# Substitutions in a nanobody modelled against an NTF2 fold immunity protein

The starting design was a 113-residue nanobody (VHH) set against a helical face of its target, the NTF2 fold immunity protein domain-containing protein of *Pseudomonas entomophila*. All structures and outcomes below are a model's predictions, plausible but untested by experiment.

Target: MSAVDTLKGFLEAMLAWEVSLNSKKRSSDYKENSDSRDQINKGARKELAAIFDKFLTERAVAGLGKAKMDALGTGRPPEYEQEILADTLTPEGKGMSVETLRDKGLKQRLKYVFVESPEGPRLNELYIFRGEQVGWARRSSV

Starting design: QVQLQESGGGLVQAGGSLRLSCAASGNISSIFLMGWYRQAPGKEREFVAAIFTSGGTLYADSVKGRFTISRDNAKNTVYLQMNSLKPEDTAVYYCASEGRTYWGQGTQVTVSS

Computed backbone of the complex, before any changes:
Amino acid sequence: MSAVDTLKGFLEAMLAWEVSLNSKKRSSDYKENSDSRDQINKGARKELAAIFDKFLTERAVAGLGKAKMDALGTGRPPEYEQEILADTLTPEGKGMSVETLRDKGLKQRLKYVFVESPEGPRLNELYIFRGEQVGWARRSSV
Amino acid sequence: QVQLQESGGGLVQAGGSLRLSCAASGNISSIFLMGWYRQAPGKEREFVAAIFTSGGTLYADSVKGRFTISRDNAKNTVYLQMNSLKPEDTAVYYCASEGRTYWGQGTQVTVSS
Repeated sequence: MSAVDTLKGFLEAMLAWEVSLNSKKRSSDYKENSDSRDQINKGARKELAAIFDKFLTERAVAGLGKAKMDALGTGRPPEYEQEILADTLTPEGKGMSVETLRDKGLKQRLKYVFVESPEGPRLNELYIFRGEQVGWARRSSV
Repeated sequence: QVQLQESGGGLVQAGGSLRLSCAASGNISSIFLMGWYRQAPGKEREFVAAIFTSGGTLYADSVKGRFTISRDNAKNTVYLQMNSLKPEDTAVYYCASEGRTYWGQGTQVTVSS
């Protein structure tokens, strides 16, 4: 599987997770019942753990993944609805990188950096473009 | 290893309905997400719908309100109920799991005008 194909799978899984959790966050159970909120958050973390075990390196799970697991941040419009810029696929470090464009909400240009593994490419680092003067800045969370 | 087997495809007139099934077997305890994709002749395979084992769903905009994904965890089977079918829905429909990792062989859906 290419890094582009892996990224498609990852973004689709994360988007499904995000839309589902967003819907639950708007419910009266989530807003008004701390036991229900805790159970919903526990389920959401379990789902993220399964996604991350499939798509991230161990290093990325401990950093990018942990930050997402702690915050459970979701966007409206959804942040994982991104256009993959397949023509940007290029070698980077010991693997490959590919860029995306988020065209809803705050427009963002992101770079996903993959390394090879026995199970195929795995996400290791994520960057956001800060303009020509600054360039790419490392993200602390997926 | 996960094996996926689609069924339920066929020929139907526009406005009609079909129900697709996808049965999973093999290492099914590791499954967290199943979904449907479709590929029309000369086009790229596109996302249709997905469902978590927990019940959360996602739909492509082109099928929202017409298609419903559901699951029977006891049978390790997901379903795609396709209503108000259009000729544009004509494609080979593929079941996939774990974010495009495992694939079925596909089932043909043909919608005639």

Numbering is sequential along each chain and follows no antibody scheme. In the binder's CDR1, Phe32 rested on target Ala50 and Ile51, and Leu33 on target Ala13. In CDR2, Phe52 and Leu58 met around target Ala16, while Ser54 hydrogen-bonded to target Glu47. Framework residues Tyr37 and Phe47 joined CDR3's Arg100 around target Glu12, and binder Thr101 lay against target Lys54. Each step modified the incumbent, the best design up to that point.

## Step 1: F32M

F32M caused a large predicted loss, and the starting design was kept. Binder Phe32 had covered target Ala50 and Ile51, whereas the methionine variant could not be placed reliably. A flexible chain may fit this hydrophobic patch less well than a flat, rigid ring.

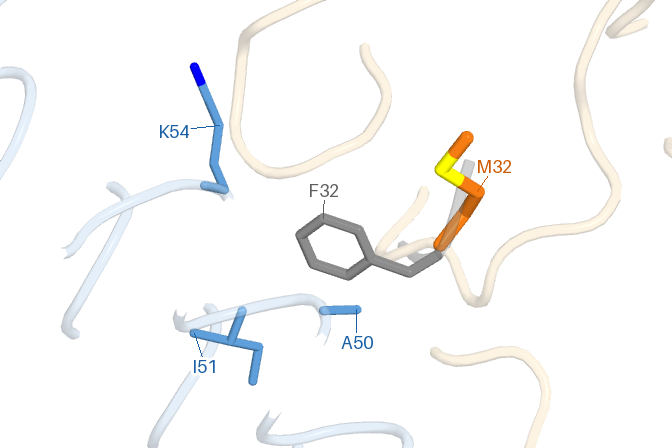
F32M beside target Ala50, Ile51 and Lys54, with the old side chain in gray, the new in orange and target residues in blue. Only one of the repeated predictions is pictured each time, with dashes for its possible hydrogen bonds; some don't hold up in repeat predictions, and the text doesn't count them.

## Step 2: G99V

With G99V, predicted affinity rose, and the variant became the incumbent. Binder Gly99 had only grazed target Gly9 and Phe55; valine packed against both, probably filling space left open by the two glycines. Nearby, binder Thr101 exchanged packing against target Lys54 for a hydrogen bond, and binder Arg100 came away from target Gly9.

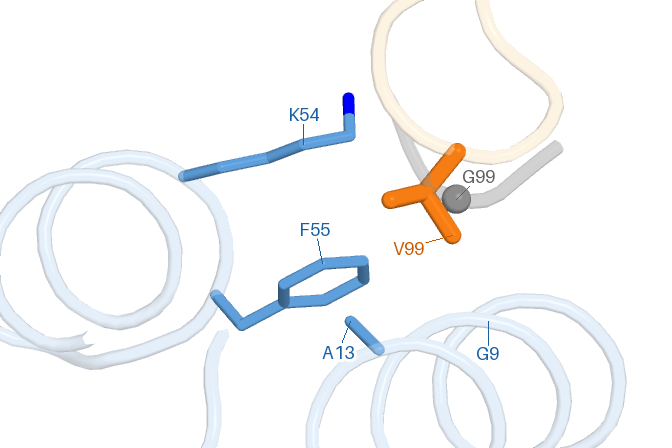
G99V with target Gly9, Ala13, Lys54 and Phe55.

## Step 3: F32M and R100K

Combining F32M with R100K gave a far poorer predicted binder, which was dropped. No dependable pose showed whether lysine could preserve the salt bridge from binder Arg100 to target Glu12. Because F32M had been damaging alone, the lysine's effect remained unknown.

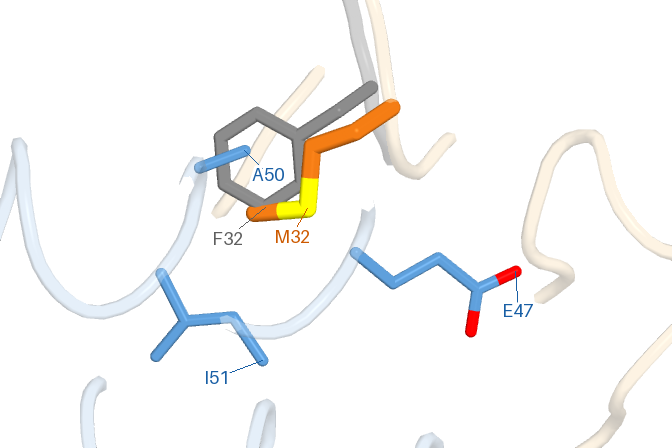
F32M with target Glu47, Ala50 and Ile51.

## Step 4: F52L and V99G

F52L and V99G together brought a large predicted gain, and both were carried forward. Binder Phe52 had contacted target Ala16, Trp17, Glu47 and Ile51, of which leucine kept only Ala16. The restored glycine gave up valine's packing, and binder Leu58 lost target Val19.

The new incumbent differed from the start by F52L alone, so its advantage over the start belonged to leucine. Lost contacts do not explain a gain, although the ring may have been crowded between the target's helices.

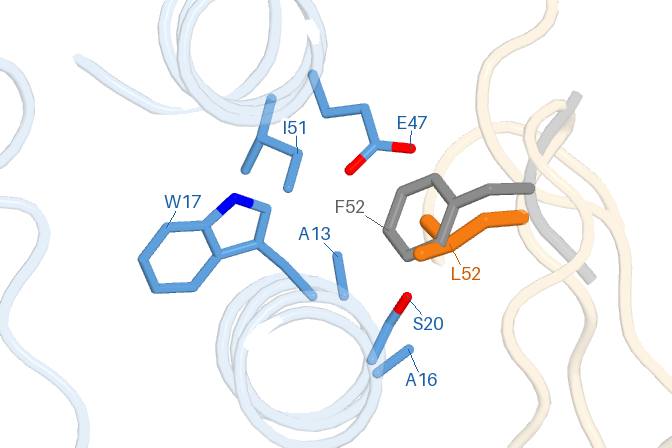
F52L among target Ala16, Trp17, Glu47 and Ile51.

## Step 5: S54A

S54A left predicted affinity essentially unchanged, and serine was retained. The hydrogen bond from binder Ser54 to target Glu47 disappeared, with alanine scarcely reaching that residue. The bond was apparently worth little here, as is common when water can serve as an alternative partner.

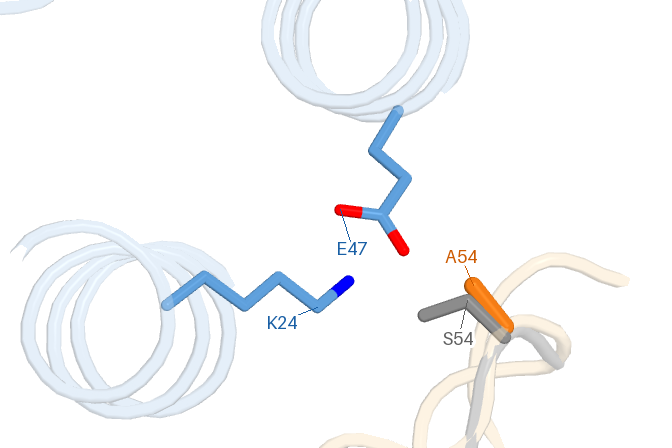
S54A near target Lys24 and Glu47.

## Step 6: L33Y

Predicted affinity fell with L33Y, so the incumbent stood. Tyrosine kept binder Leu33's contact with target Ala13 and added target Glu12, while binder Leu52 reached target Glu47. These additions do not account for the loss; the larger ring was possibly awkward beside an already surrounded glutamate.

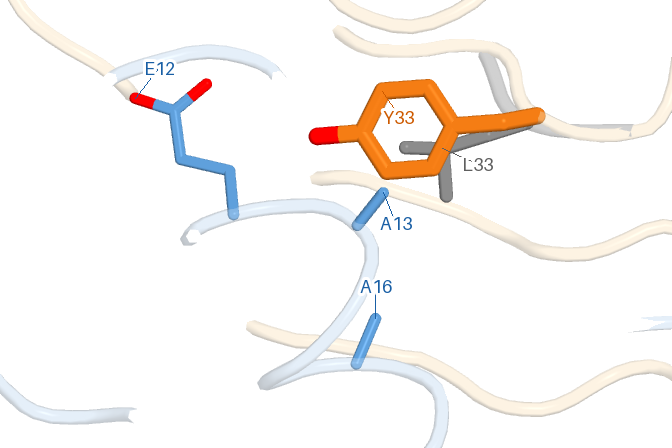
L33Y against target Glu12, Ala13 and Ala16.

## Step 7: F32L and G99I

The variant carrying F32L and G99I was expected to be a much weaker binder and was set aside. Binder Leu32 held target Ala50 and Ile51 but lacked phenylalanine's reach to Lys54. Isoleucine packed against target Gly9 and Phe55, as valine had. Target Lys54 also lost binder Thr101 and formed a salt bridge with binder Glu98. Removal of the ring would fit step 1 as a cause, but isoleucine's bulk could also have contributed.

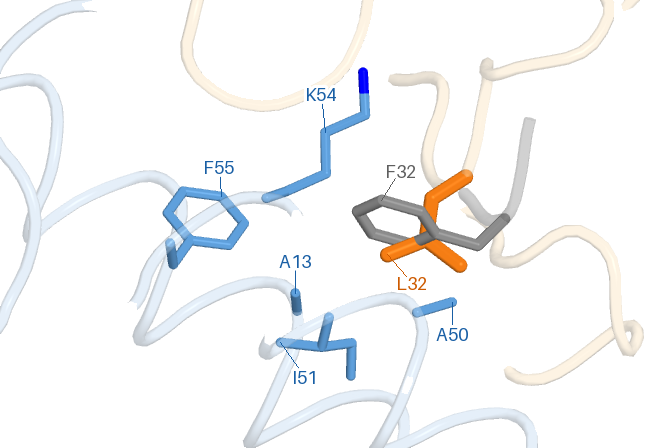
F32L with target Ala50, Ile51, Lys54 and Phe55.

## Step 8: L52N and G99P

L52N paired with G99P made a better predicted binder, which replaced the incumbent. Binder Asn52 kept leucine's packing against target Ala16 and added a hydrogen bond to its backbone. Proline settled against target Gly9, Ala13 and Phe55, where glycine had made little contact, and may also have stiffened CDR3. Binder Phe32 gained target Ala13 and Phe55, and binder Leu33 gained target Glu12, while binder Arg100 left target Gly9. Neither substitution was tested alone.

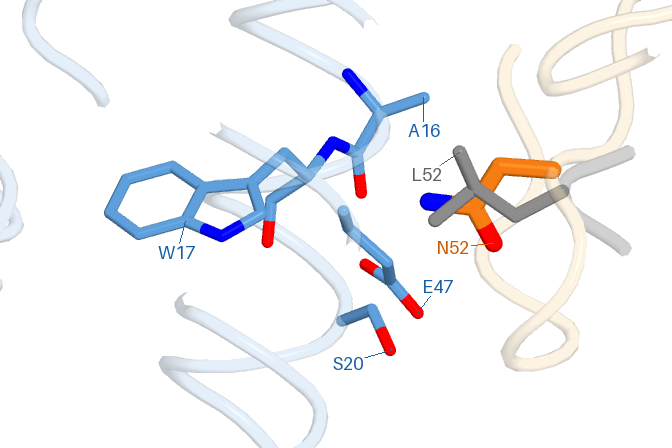
L52N beside target Ala16, Trp17, Ser20 and Glu47.

## Step 9: N52S

N52S produced no appreciable predicted gain or loss, and asparagine stayed. Serine lost the bond to the backbone of target Ala16 and only brushed Ala16 and Glu47. Binder Ser54 moved a backbone hydrogen bond from target Glu47 to Ser20. Asparagine's bond therefore seemed dispensable, consistent with modest size mattering more at this position than any particular interaction.

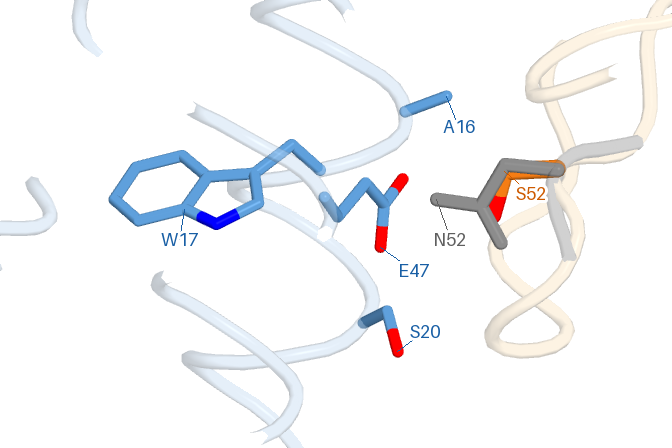
N52S with target Ala16, Trp17, Ser20 and Glu47.

## Step 10: S54R and L58E

A large predicted loss followed S54R and L58E, and neither was kept. Binder Ser54 had hydrogen-bonded to target Ser20 and Glu47, and binder Leu58 had lain across target Glu12, Leu15 and Ala16. The variant's placement was uncertain. A carboxylate on a largely nonpolar patch beside target Glu12 was a plausible liability, as was arginine's bulk.

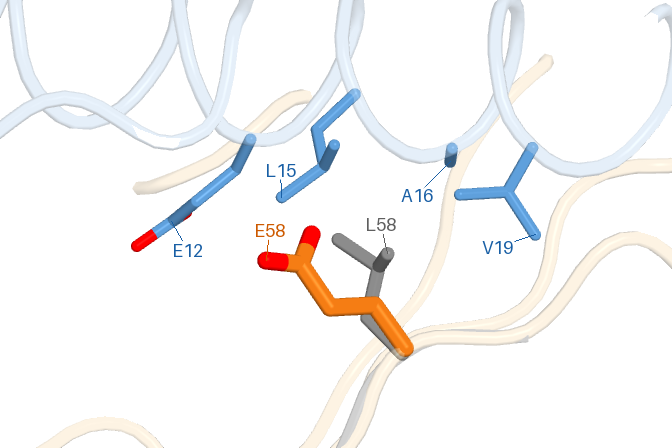
L58E, overlaid on the earlier design's pose, with target Glu12, Leu15, Ala16 and Val19.

## Step 11: R100P

Predicted affinity fell sharply with R100P, leaving the incumbent in place. Binder Arg100 had formed a salt bridge with target Glu12 and packed against target Lys8 despite their like charges. The variant yielded no trustworthy pose. Proline cannot make that bridge, and a second consecutive proline may also have distorted the loop.

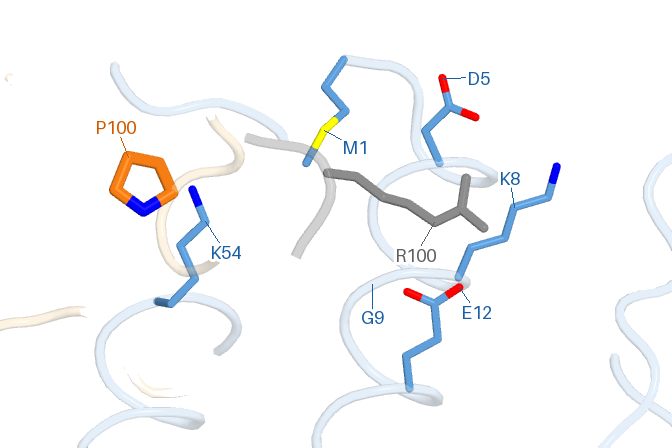
R100P, superimposed on the earlier design's pose, near target Lys8, Gly9 and Glu12.

## Step 12: F32M and T53R

F32M with T53R was a far poorer predicted binder and was discarded. Binder Phe32 had by now been touching target Ala13, Ala50, Ile51, Lys54 and Phe55, whereas binder Thr53 hardly met target Glu47. The model could not settle on an arrangement for the variant. As in step 3, methionine may have sufficed for the loss, leaving arginine's role unresolved.

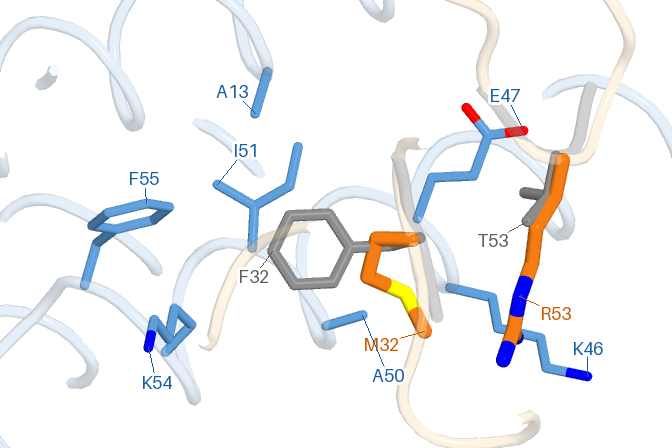
F32M and T53R, overlaid on the earlier design's pose, with target Ala13, Glu47, Ala50, Ile51, Lys54 and Phe55.

## Step 13: R100H

R100H led to a large predicted loss, so arginine remained. Histidine made only glancing contact with target Met1, Lys8, Gly9 and Glu12, and the salt bridge was gone. Binder Tyr37 and Phe47 also lost their packing against target Glu12, and binder Ser54 its bond to target Ser20. Shorter and mostly uncharged, histidine probably could not hold the cluster around the glutamate together.

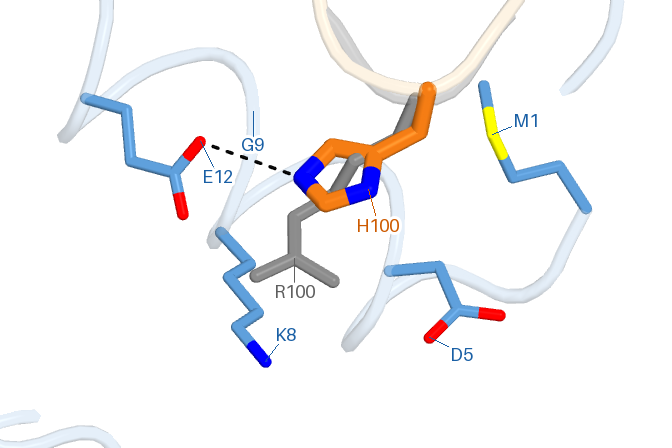
R100H near target Met1, Asp5, Lys8, Gly9 and Glu12.

## Step 14: L33M and L58Y

With L33M and L58Y, the nanobody was expected to be a far weaker binder, and the pair was rejected. Both binder leucines had touched target Glu12, with Leu33 also on target Ala13 and Leu58 on target Leu15 and Ala16. Compact aliphatic side chains may suit this helix surface better, but without a reliable pose or single substitutions the cause stayed open.

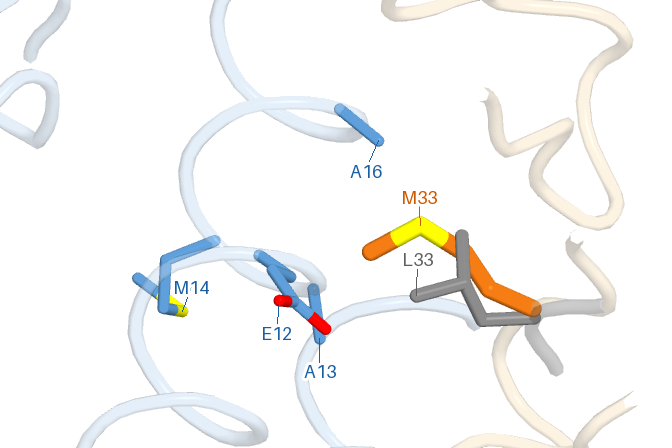
L33M, placed on the earlier design's pose, beside target Glu12, Ala13 and Ala16.

## Step 15: E98D

Predicted affinity held about level after E98D, and the incumbent was unchanged. Glutamate and aspartate at binder position 98 both lay at the edge of contact with target Lys54. Shortening a peripheral side chain while keeping its charge presumably disturbed little.

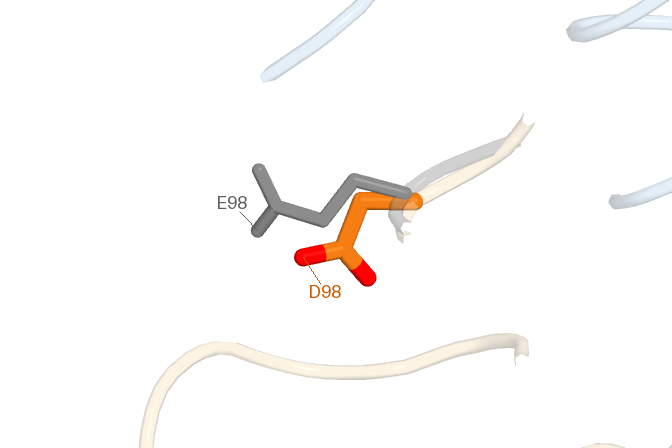
E98D, with no target residue near enough to be drawn.

## Step 16: L58F and P99G

L58F and P99G lowered predicted affinity steeply and were not adopted. The variant could not be positioned with confidence. Glycine removed the ring that had met target Gly9, Ala13 and Phe55, while phenylalanine added bulk where leucine had fitted against target Glu12, Leu15 and Ala16. Earlier designs had tolerated binder Gly99, which cast suspicion on phenylalanine without isolating it.

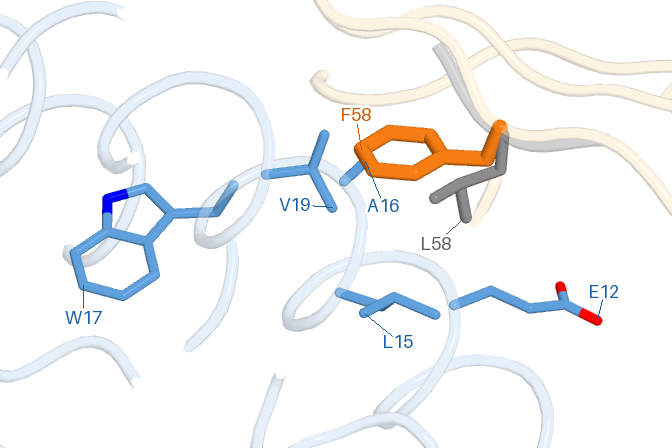
L58F, overlaid on the earlier design's pose, with target Glu12, Leu15, Ala16 and Val19.

## Step 17: G56Y and T101P

G56Y together with T101P gave a large predicted loss, and the incumbent was retained. Binder Gly56 had skimmed target Ala16 and Ser20, while binder Thr101 had packed against and hydrogen-bonded to target Lys54. No reliable complex emerged. Tyrosine may have lacked room, and proline, which has no hydroxyl, may have cost the bond or bent CDR3.

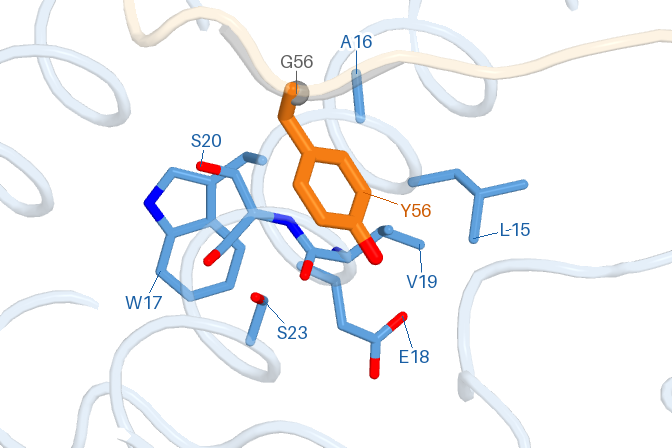
G56Y, superimposed on the earlier design's pose, near target Ala16, Val19, Ser20 and Ser23.

## The design with F52N and G99P

The best design overall came from step 8 and differed from the start by F52N and G99P. It was a far better predicted binder than the starting design, with a confidently modelled interface.

Final design: QVQLQESGGGLVQAGGSLRLSCAASGNISSIFLMGWYRQAPGKEREFVAAINTSGGTLYADSVKGRFTISRDNAKNTVYLQMNSLKPEDTAVYYCASEPRTYWGQGTQVTVSS

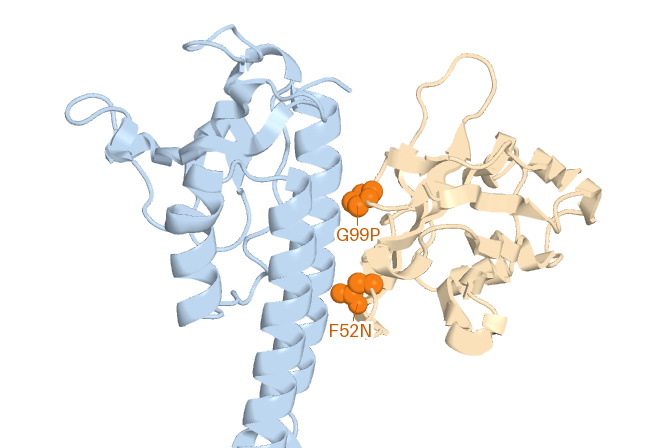
The whole final complex, with the target in pale blue, the binder in pale orange and side chains that differ from the start as orange spheres.

## What the predictions favored

The predictions favored two anchors on the binder. One was the long, positively charged Arg100, paired with target Glu12 and supported by binder Tyr37 and Phe47. The other was the aromatic Phe32, spread over target Ala13, Ala50, Ile51, Lys54 and Phe55. Every variant that replaced either anchor showed a large predicted loss.

Around them, the model preferred compact side chains. Binder position 52 did better with leucine, asparagine or serine than with phenylalanine. At position 99, valine alone and proline in a pair brought predicted gains while packing against target Gly9 and Phe55. Binder Leu33, Leu58 and Thr101 were never improved upon, whereas alanine at 54 and aspartate at 98 were tolerated.

The predictions argued against aromatic rings at binder positions 33 and 52. On the weaker evidence of paired substitutions, they also disfavored bulk or charge at 54, 56 and 58, isoleucine at 99 and proline at 101. On this helical face, a side chain that fitted the available room appeared to matter more than one that touched more of the target.